Mutating a nanobody against a Post-SET domain-containing protein

A leucine on the face of a helix sits in the middle of this site, with charged residues nearby along the same helix. The target is a Post-SET domain-containing protein from Actinomycetota, possibly just one domain of it, and the binder is a nanobody. The structures and binding effects below may be plausible, but all are computed and none is measured.

Target sequence: MGAREERLGANEALFREVNEHVAEVAEQFIAGESPMEFSCECGDGACVEKIAMTVDEYEAVRAKATQFAVVPGHEVPDIERVVERHPNYLVIEKQDPDAEEVARETDPRT

Starting nanobody: EVQLVESGGGVVQPGGSLRLSCVASRIVKRLNLMAWYRQTPGNQRDWLATINSFGLHVYADSVKGRFTVSRDNAKNTVYLQMNSLRPEDTALYYCRDPNRGYWGQGTLVTVSS

Structure prediction before any mutation:
Amino acid sequence: MGAREERLGANEALFREVNEHVAEVAEQFIAGESPMEFSCECGDGACVEKIAMTVDEYEAVRAKATQFAVVPGHEVPDIERVVERHPNYLVIEKQDPDAEEVARETDPRT
Amino acid sequence: EVQLVESGGGVVQPGGSLRLSCVASRIVKRLNLMAWYRQTPGNQRDWLATINSFGLHVYADSVKGRFTVSRDNAKNTVYLQMNSLRPEDTALYYCRDPNRGYWGQGTLVTVSS
Repeated sequence: MGAREERLGANEALFREVNEHVAEVAEQFIAGESPMEFSCECGDGACVEKIAMTVDEYEAVRAKATQFAVVPGHEVPDIERVVERHPNYLVIEKQDPDAEEVARETDPRT
Repeated sequence: EVQLVESGGGVVQPGGSLRLSCVASRIVKRLNLMAWYRQTPGNQRDWLATINSFGLHVYADSVKGRFTVSRDNAKNTVYLQMNSLRPEDTALYYCRDPNRGYWGQGTLVTVSS
């Protein structure tokens, strides 16, 4: 088990959990078409970047436990692939077996 | 089953400080998250802060700069240091394991002159 993959995954899970709170608030107030500020879900614990996404865009990322939304340039190519490119964010998907396991283990929705 | 027990609540004047503790009976997963919430009568529980197993943490805007979350994994304990307390911080404070849905019983904080 790679300690790097565990730390990256733990940090990503925290940012994802924070974004679950953002999405819950937005859904309660019917903000689905207006962009909200979501946290970048990269594994860098020092990251303070925000991503403007609608709730619908965020929910599409959350449909898979192994996908995350990150600021361009914050992806980690050796353990993940970019599956969507948007002007202000990327959707990445974990490919490394250890990284996939951490992402699924920490999934807030299952 | 994991039991979460909050403590450290009390009565304090505005501008004061309190430190809350949350002790877990055991670690359920090695990569667990722990979160603090609070609740006022008649309202839903409000999220305040979350911390992961490596100590990375984030705060709700309402408490950023005033509250600090930390953890001691050897003691299965998470802390919430609350500074510059205001009357609107009066609430029942809970800790939670978001991945498992466990809640503690809560500890009451009252901020009044």

Numbering runs sequentially along each chain, with no antibody scheme. The central leucine is the target's Leu14, which the starting binder approaches with Leu33 from CDR1 and with Asn52, Leu56 and Val58 from CDR2. Each candidate is built on the running best and compared with it.

1. If S53N is engineered into this binder, the target is predicted to find it a tighter partner. The binder's Ser53, in CDR2, only grazes the target's Ala10, and asparagine does the same, so the contacts don't explain the gain. S53N is carried forward.

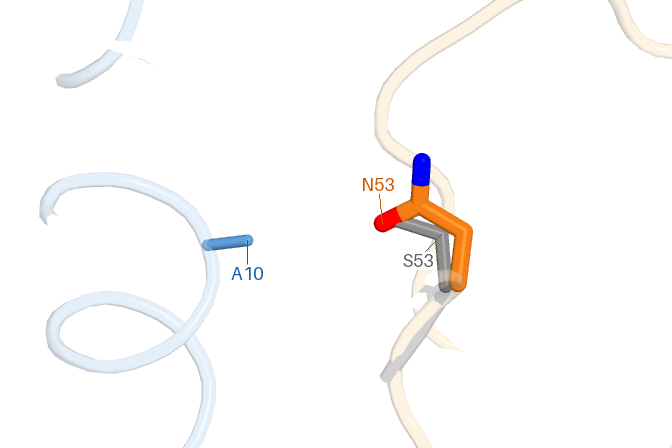
S53N beside the target's Ala10, with the old side chain in gray, the new one in orange and the target in blue. Only one of the repeated predictions is pictured each time, with dashes for its possible hydrogen bonds; only those that persist from model to model count as bonds in the text.

2. Relative to the running best, P98A weakens the predicted association. Pro98 in the binder's CDR3 rests against the target's Glu17, which alanine hardly reaches. The proline ring probably supplies useful contact surface and may also steady the loop, so it stays.

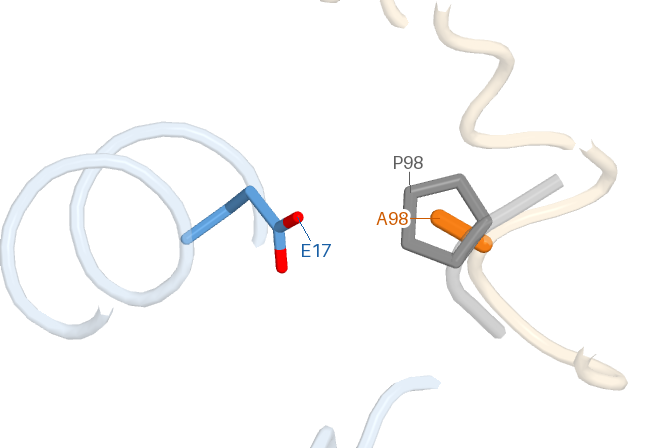
P98A with the target's Glu17.

3. Here L33Y is examined, and predicted binding is diminished by it. The binder's Leu33 lies against the target's Leu14 and Glu17. Tyrosine keeps Leu14 and reaches Ala13 and Thr106, but gives up Glu17. A long, flat ring seems to suit this spot less well than a compact aliphatic group. Leucine is kept.

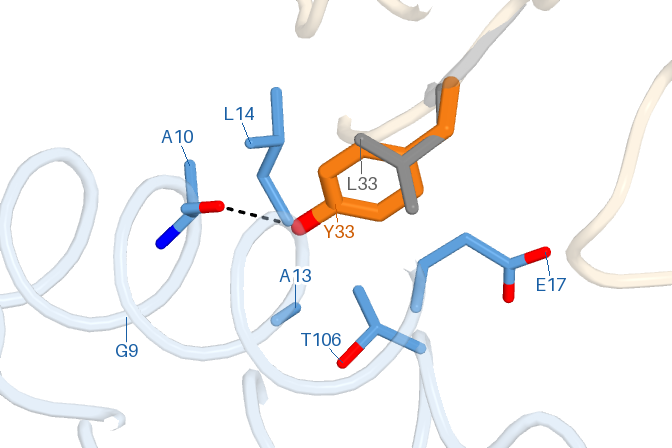
L33Y among the target's Ala13, Leu14, Glu17 and Thr106.

4. With L56D built in, the binder is expected to be a looser partner. Its Leu56 covers the target's Asn11, Leu14, Phe15 and Gly45. Aspartate forms a salt bridge with Arg7 and a hydrogen bond with Asn11, but abandons the rest of that patch. Elsewhere in the binder, Arg30 picks up the target's Met1 and Val58 its Phe15, while Asn52 loses Leu14. The new interactions apparently don't repay the lost hydrophobic cover, and the mutation is dropped.

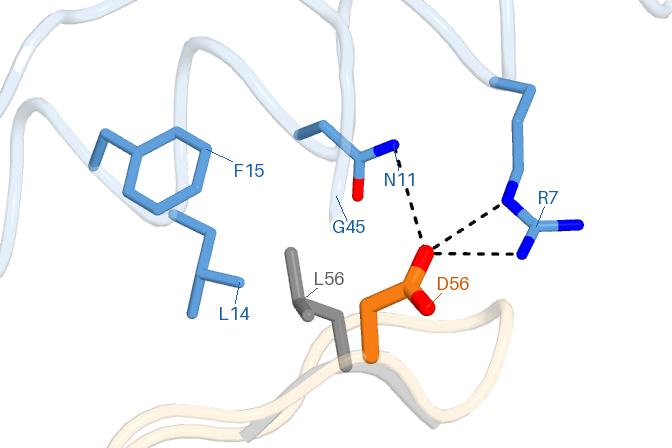
L56D with the target's Arg7, Asn11, Leu14, Phe15 and Gly45.

5. Against the running best, L56Q weakens the modelled association. Of leucine's partners on the target, glutamine retains only Gly45. The binder's Asn52 also comes away from the target's Leu14, and its Asn99 stops leaning on Thr106. Even an uncharged polar group seems a poor match for this greasy patch, so Leu56 stays.

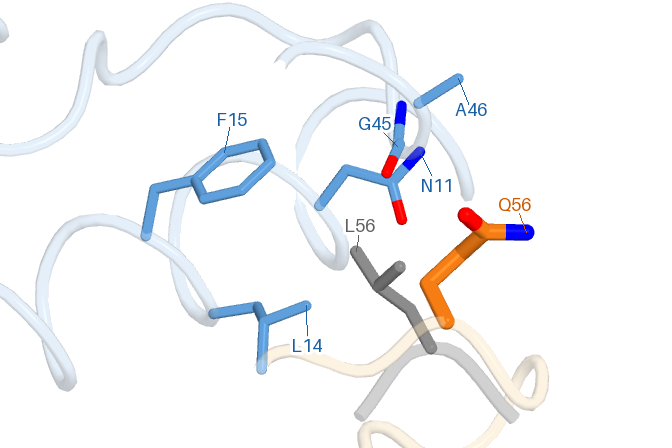
L56Q near the target's Asn11, Leu14, Phe15 and Gly45.

6. This candidate carries L33N, and predicted binding is greatly diminished. Asparagine hydrogen-bonds to the target's Glu17, but neither it nor the binder's Asn52 now lies against Leu14. A hydrogen bond that competes with water is probably poor compensation for uncovering a hydrophobic side chain. The running best is unchanged.

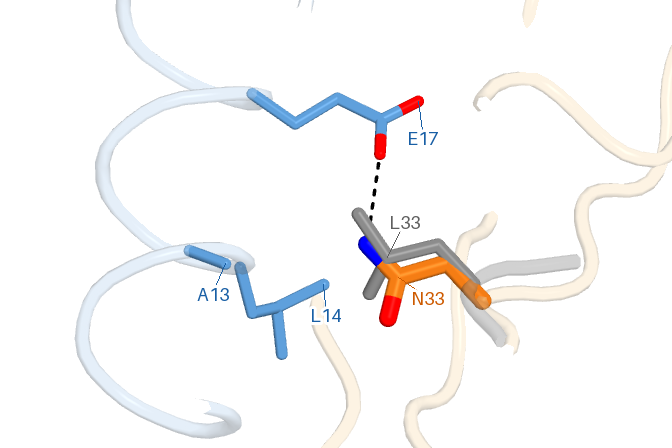
L33N with the target's Ala13, Leu14 and Glu17.

7. If L56M goes into the binder, the target is predicted to hold it more loosely. Methionine touches Asn11, Leu14, Phe15 and Gly45 on the target, just as leucine does, so the contacts offer no explanation. The more flexible chain may cost more to fix in place. Leucine is retained.

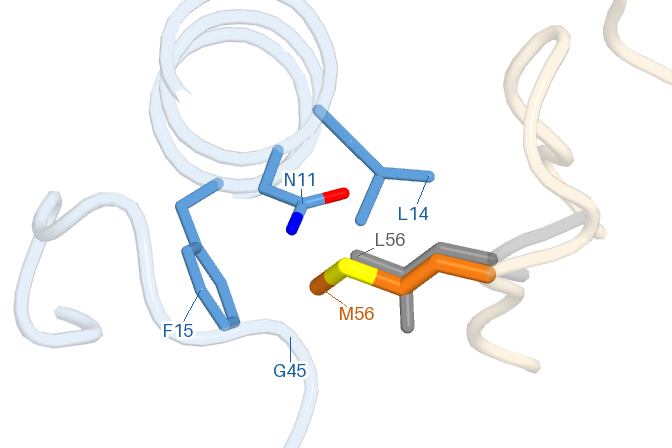
L56M with the target's Asn11, Leu14, Phe15 and Gly45.

8. Compared with the running best, L33W sharply weakens the predicted association. The complex can no longer be modelled with confidence, so there are no new contacts to read. The indole may be too bulky for the space leucine occupies beside the target's Leu14 and Glu17. It is not kept.

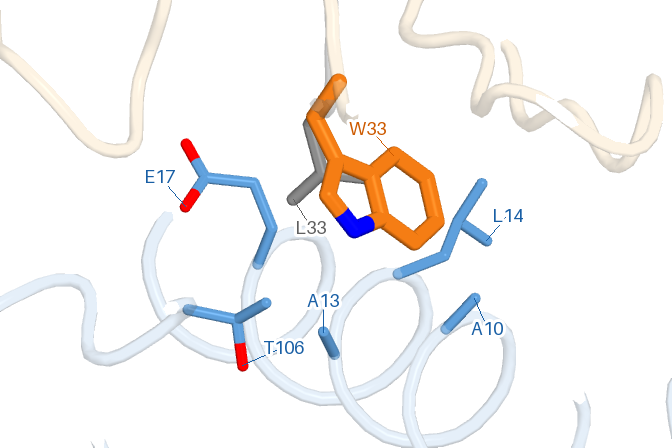
L33W laid onto the earlier design's pose, near the target's Ala13, Leu14, Glu17 and Thr106.

9. Here the mutation is N99Y, and computed binding is reduced by it. Asn99 in the binder's CDR3 sits against the target's Thr106 and hydrogen-bonds to its backbone. Tyrosine keeps the contact without the bond, and its large ring finds no new partner, which may account for the decline. The running best stands.

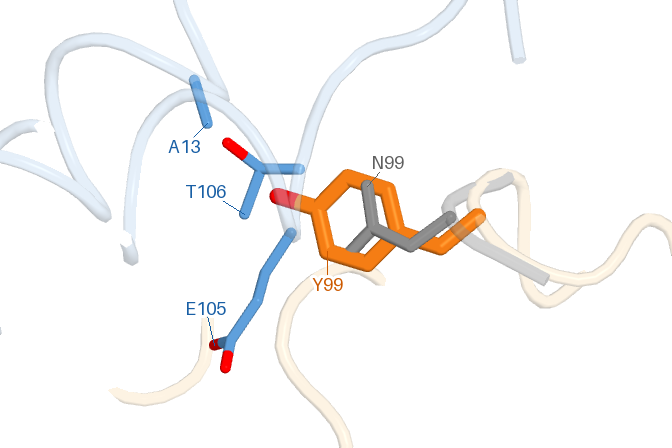
N99Y near the target's Ala13, Glu105 and Thr106.

10. If F54Y and N99S are engineered in together, the target is expected to find the binder a tighter partner. In CDR2, Tyr54 keeps phenylalanine's contacts with the target's Glu6, Arg7 and Ala10, and its hydroxyl adds a hydrogen bond to Glu6. Ser99 gives up the backbone bond to Thr106 and only brushes that residue and its neighbors, so that bond is evidently dispensable in this combination. The tyrosine hydroxyl is a tempting explanation, but neither mutation is tested alone. Both are carried forward.

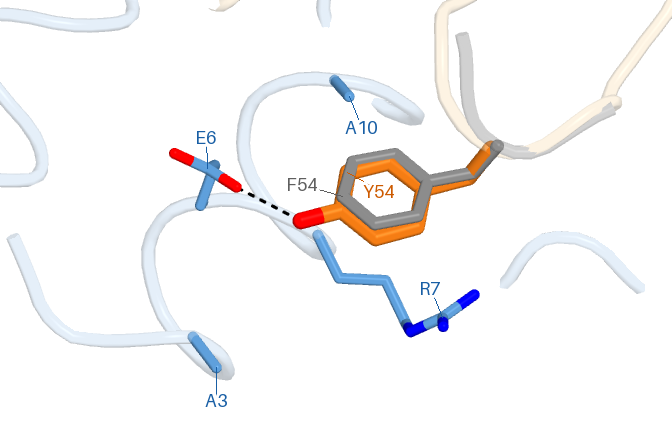
F54Y with the target's Ala3, Glu6, Arg7 and Ala10.

11. Relative to the running best, V58A strengthens the predicted association. The binder's Val58 presses on the target's Leu14 and Val18, whereas alanine only skims them. The binder's Arg30 also loses salt bridges to the target's Glu101 and Glu105. These losses don't explain an improvement, though a smaller side chain might let CDR2 settle more comfortably. V58A joins the running best.

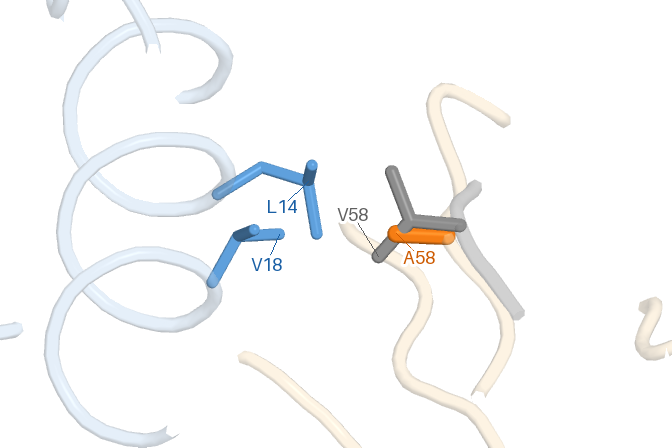
V58A beside the target's Leu14 and Val18.

12. Here T50S and Y54K are examined together. Predicted binding is greatly diminished, and no reliable pose emerges. In the running best, the binder's Thr50 touches the target's Leu14, and Tyr54 lies over Glu6, Arg7 and Ala10. Serine removes a methyl group, while lysine replaces the ring with a positive charge near Arg7. Either could be responsible, and neither is kept.

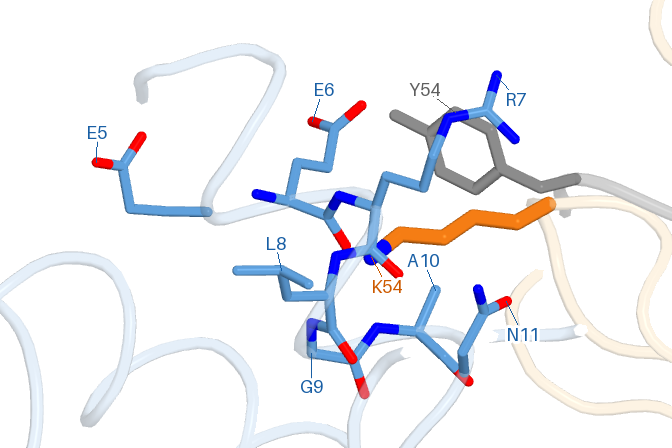
Y54K laid onto the earlier design's pose, near the target's Glu6, Arg7, Ala10 and Asn11.

13. With Y54N in place, the binder is predicted to be a looser partner. Asparagine touches the target's Arg7 and hydrogen-bonds to its backbone and to Asn11, but loses Glu6 and Ala10. The binder's Arg30 regains its salt bridge with the target's Glu105, and Asn52 regains Leu14. That these gains fall short suggests the ring's broad contact with the helix is worth more. Tyr54 stays.

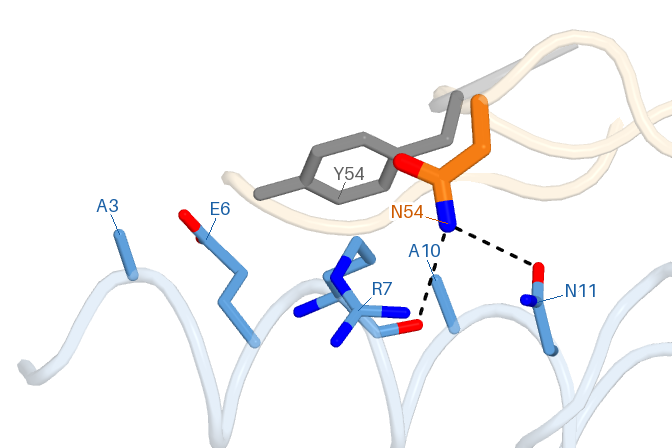
Y54N with the target's Glu6, Arg7, Ala10 and Asn11.

14. Set against the running best, N52I greatly weakens the modelled association. The binder's Asn52 nestles against the target's Ala10, hydrogen-bonding to its backbone and to Asn11. Isoleucine is similar in size, but its side chain can make neither bond, and the model finds no convincing placement for the binder. The amide may help set CDR2's position on the helix, and it is retained.

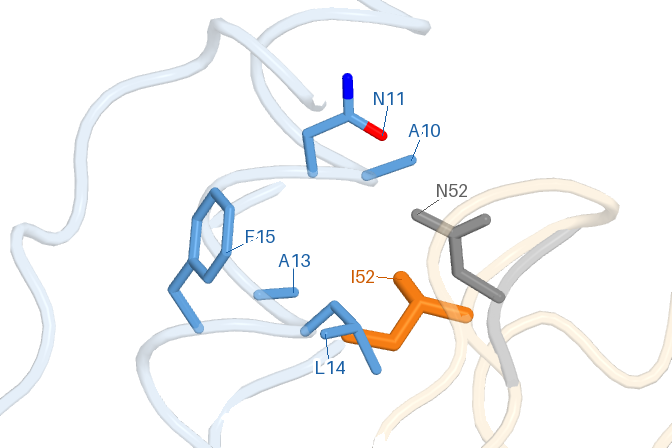
N52I laid onto the earlier design's pose, near the target's Ala10, Asn11 and Leu14.

15. This candidate introduces N52Y, and predicted binding falls steeply. Again the pose is too uncertain to interpret. Tyrosine can form hydrogen bonds, but its hydroxyl sits much farther from the backbone than asparagine's amide, probably too far out to serve the target's Ala10 and Asn11. Asparagine stays.

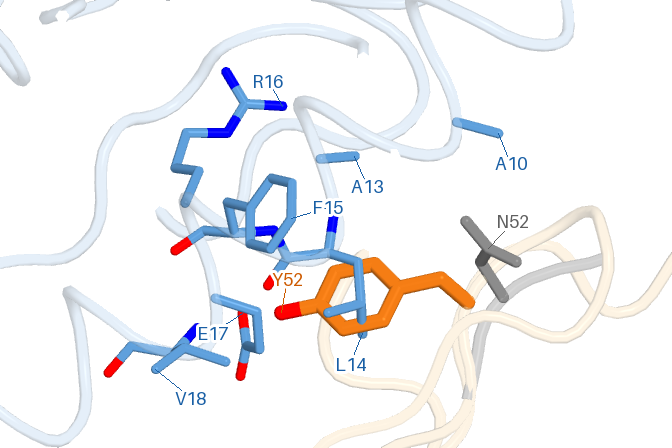
N52Y laid onto the earlier design's pose, near the target's Ala10, Ala13, Leu14 and Glu17.

16. If L31E and P98V are both engineered in, the target is predicted to find the binder a much looser partner. In CDR1, Leu31 contacts the target's Glu6 and Val102. Glutamate keeps Val102 and trades Glu6 for Ala10, bringing negative charge into an acidic neighborhood. Val98 scarcely meets the target's Glu17, much like alanine earlier. The binder also loses the hydrogen bonds from Lys29 to the Glu105 backbone and from Trp47 to His21, along with Ser99's contact with Thr106. The blame can't be divided between the mutations, and both are dropped.

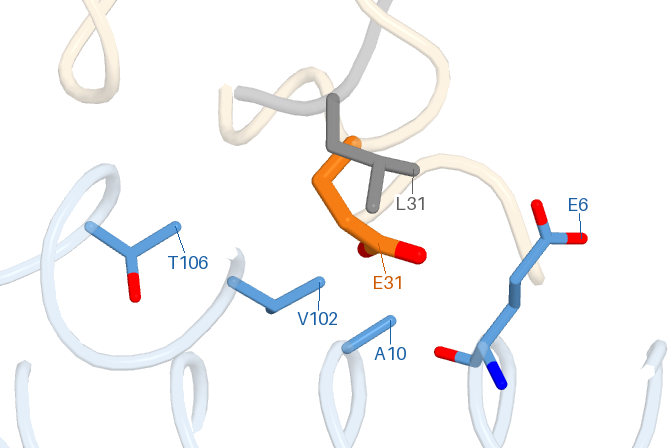
L31E with the target's Glu6, Ala10, Val102 and Thr106.

17. Relative to the running best, N52W severely weakens the predicted association, leaving no trustworthy model of the complex. Like isoleucine and tyrosine, tryptophan probably cannot reproduce asparagine's short-range bonds to the target's Ala10 and Asn11, and its bulk may add crowding. It is discarded.

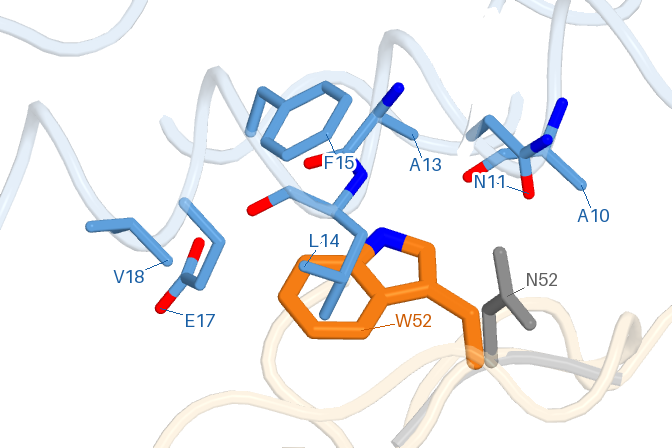
N52W laid onto the earlier design's pose, near the target's Ala10, Asn11, Leu14 and Phe15.

18. Here R30K and L56F are examined together, and computed binding is greatly diminished. The binder's Lys30 preserves arginine's salt bridge with the target's Glu6. Phe56 keeps Asn11 and Gly45 but loses Leu14 and Phe15. In CDR1, Lys29 loses its bond to the target's Glu105 backbone, and Leu31 leaves Glu6 and Val102. A poorly fitting ring would agree with the other results at position 56, but R30K can't be cleared. Neither is kept.

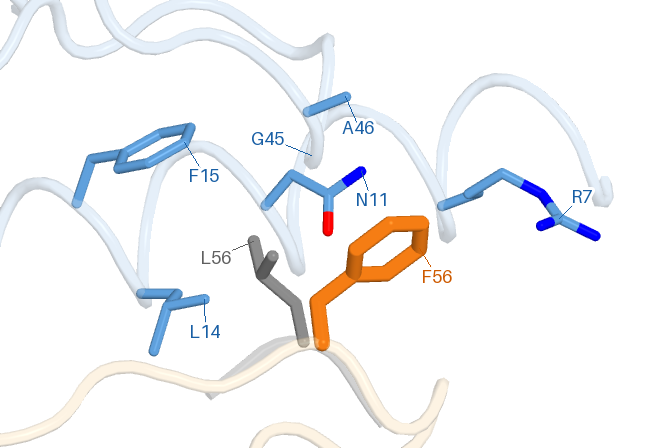
L56F with the target's Asn11, Leu14, Phe15 and Gly45.

The best design overall is candidate 11, which carries S53N, F54Y, V58A and N99S. It is predicted to bind far better than the starting nanobody, and its modelled interface is moderately confident.

Final nanobody: EVQLVESGGGVVQPGGSLRLSCVASRIVKRLNLMAWYRQTPGNQRDWLATINNYGLHAYADSVKGRFTVSRDNAKNTVYLQMNSLRPEDTALYYCRDPSRGYWGQGTLVTVSS

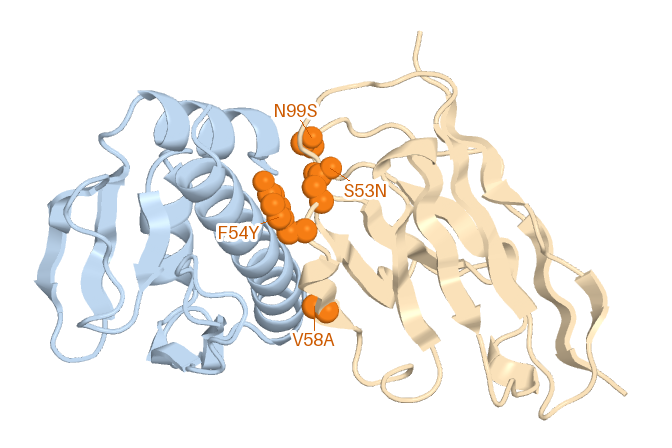
The whole final complex, with the target in pale blue, the binder in pale orange and the side chains that differ from the start as orange spheres.

For this target, the predictions favor covering Leu14 and its surroundings with medium-sized aliphatic side chains. That means leucine at binder position 33, against the target's Ala13, Leu14 and Glu17, and leucine at 56, against Asn11, Leu14, Phe15 and Gly45. Between them, position 52 wants asparagine's short amide for the Ala10 backbone and Asn11. Position 54 does best with an aromatic ring over Glu6, Arg7 and Ala10, with tyrosine able to bond to Glu6. Proline is preferred at 98, alanine over valine at 58, and asparagine over serine at 53, the last two for reasons the contacts don't reveal.

The binder's supporting contacts are not tested one at a time. Lys29 bonds to the target's Glu105 backbone, Arg30 pairs with Glu6, Leu31 meets Glu6 and Val102, Trp47 engages His21, Thr50 touches Leu14, and Ser99 rests on Thr106.

The predictions argue against large rings at 33, 52 and 99, against removing the amide at 52, and against replacing Leu56 even with methionine. They also warn against trading nonpolar contact for polar bonds: at 33, 54 and 56, candidates that gain a hydrogen bond or salt bridge this way are all expected to bind more weakly.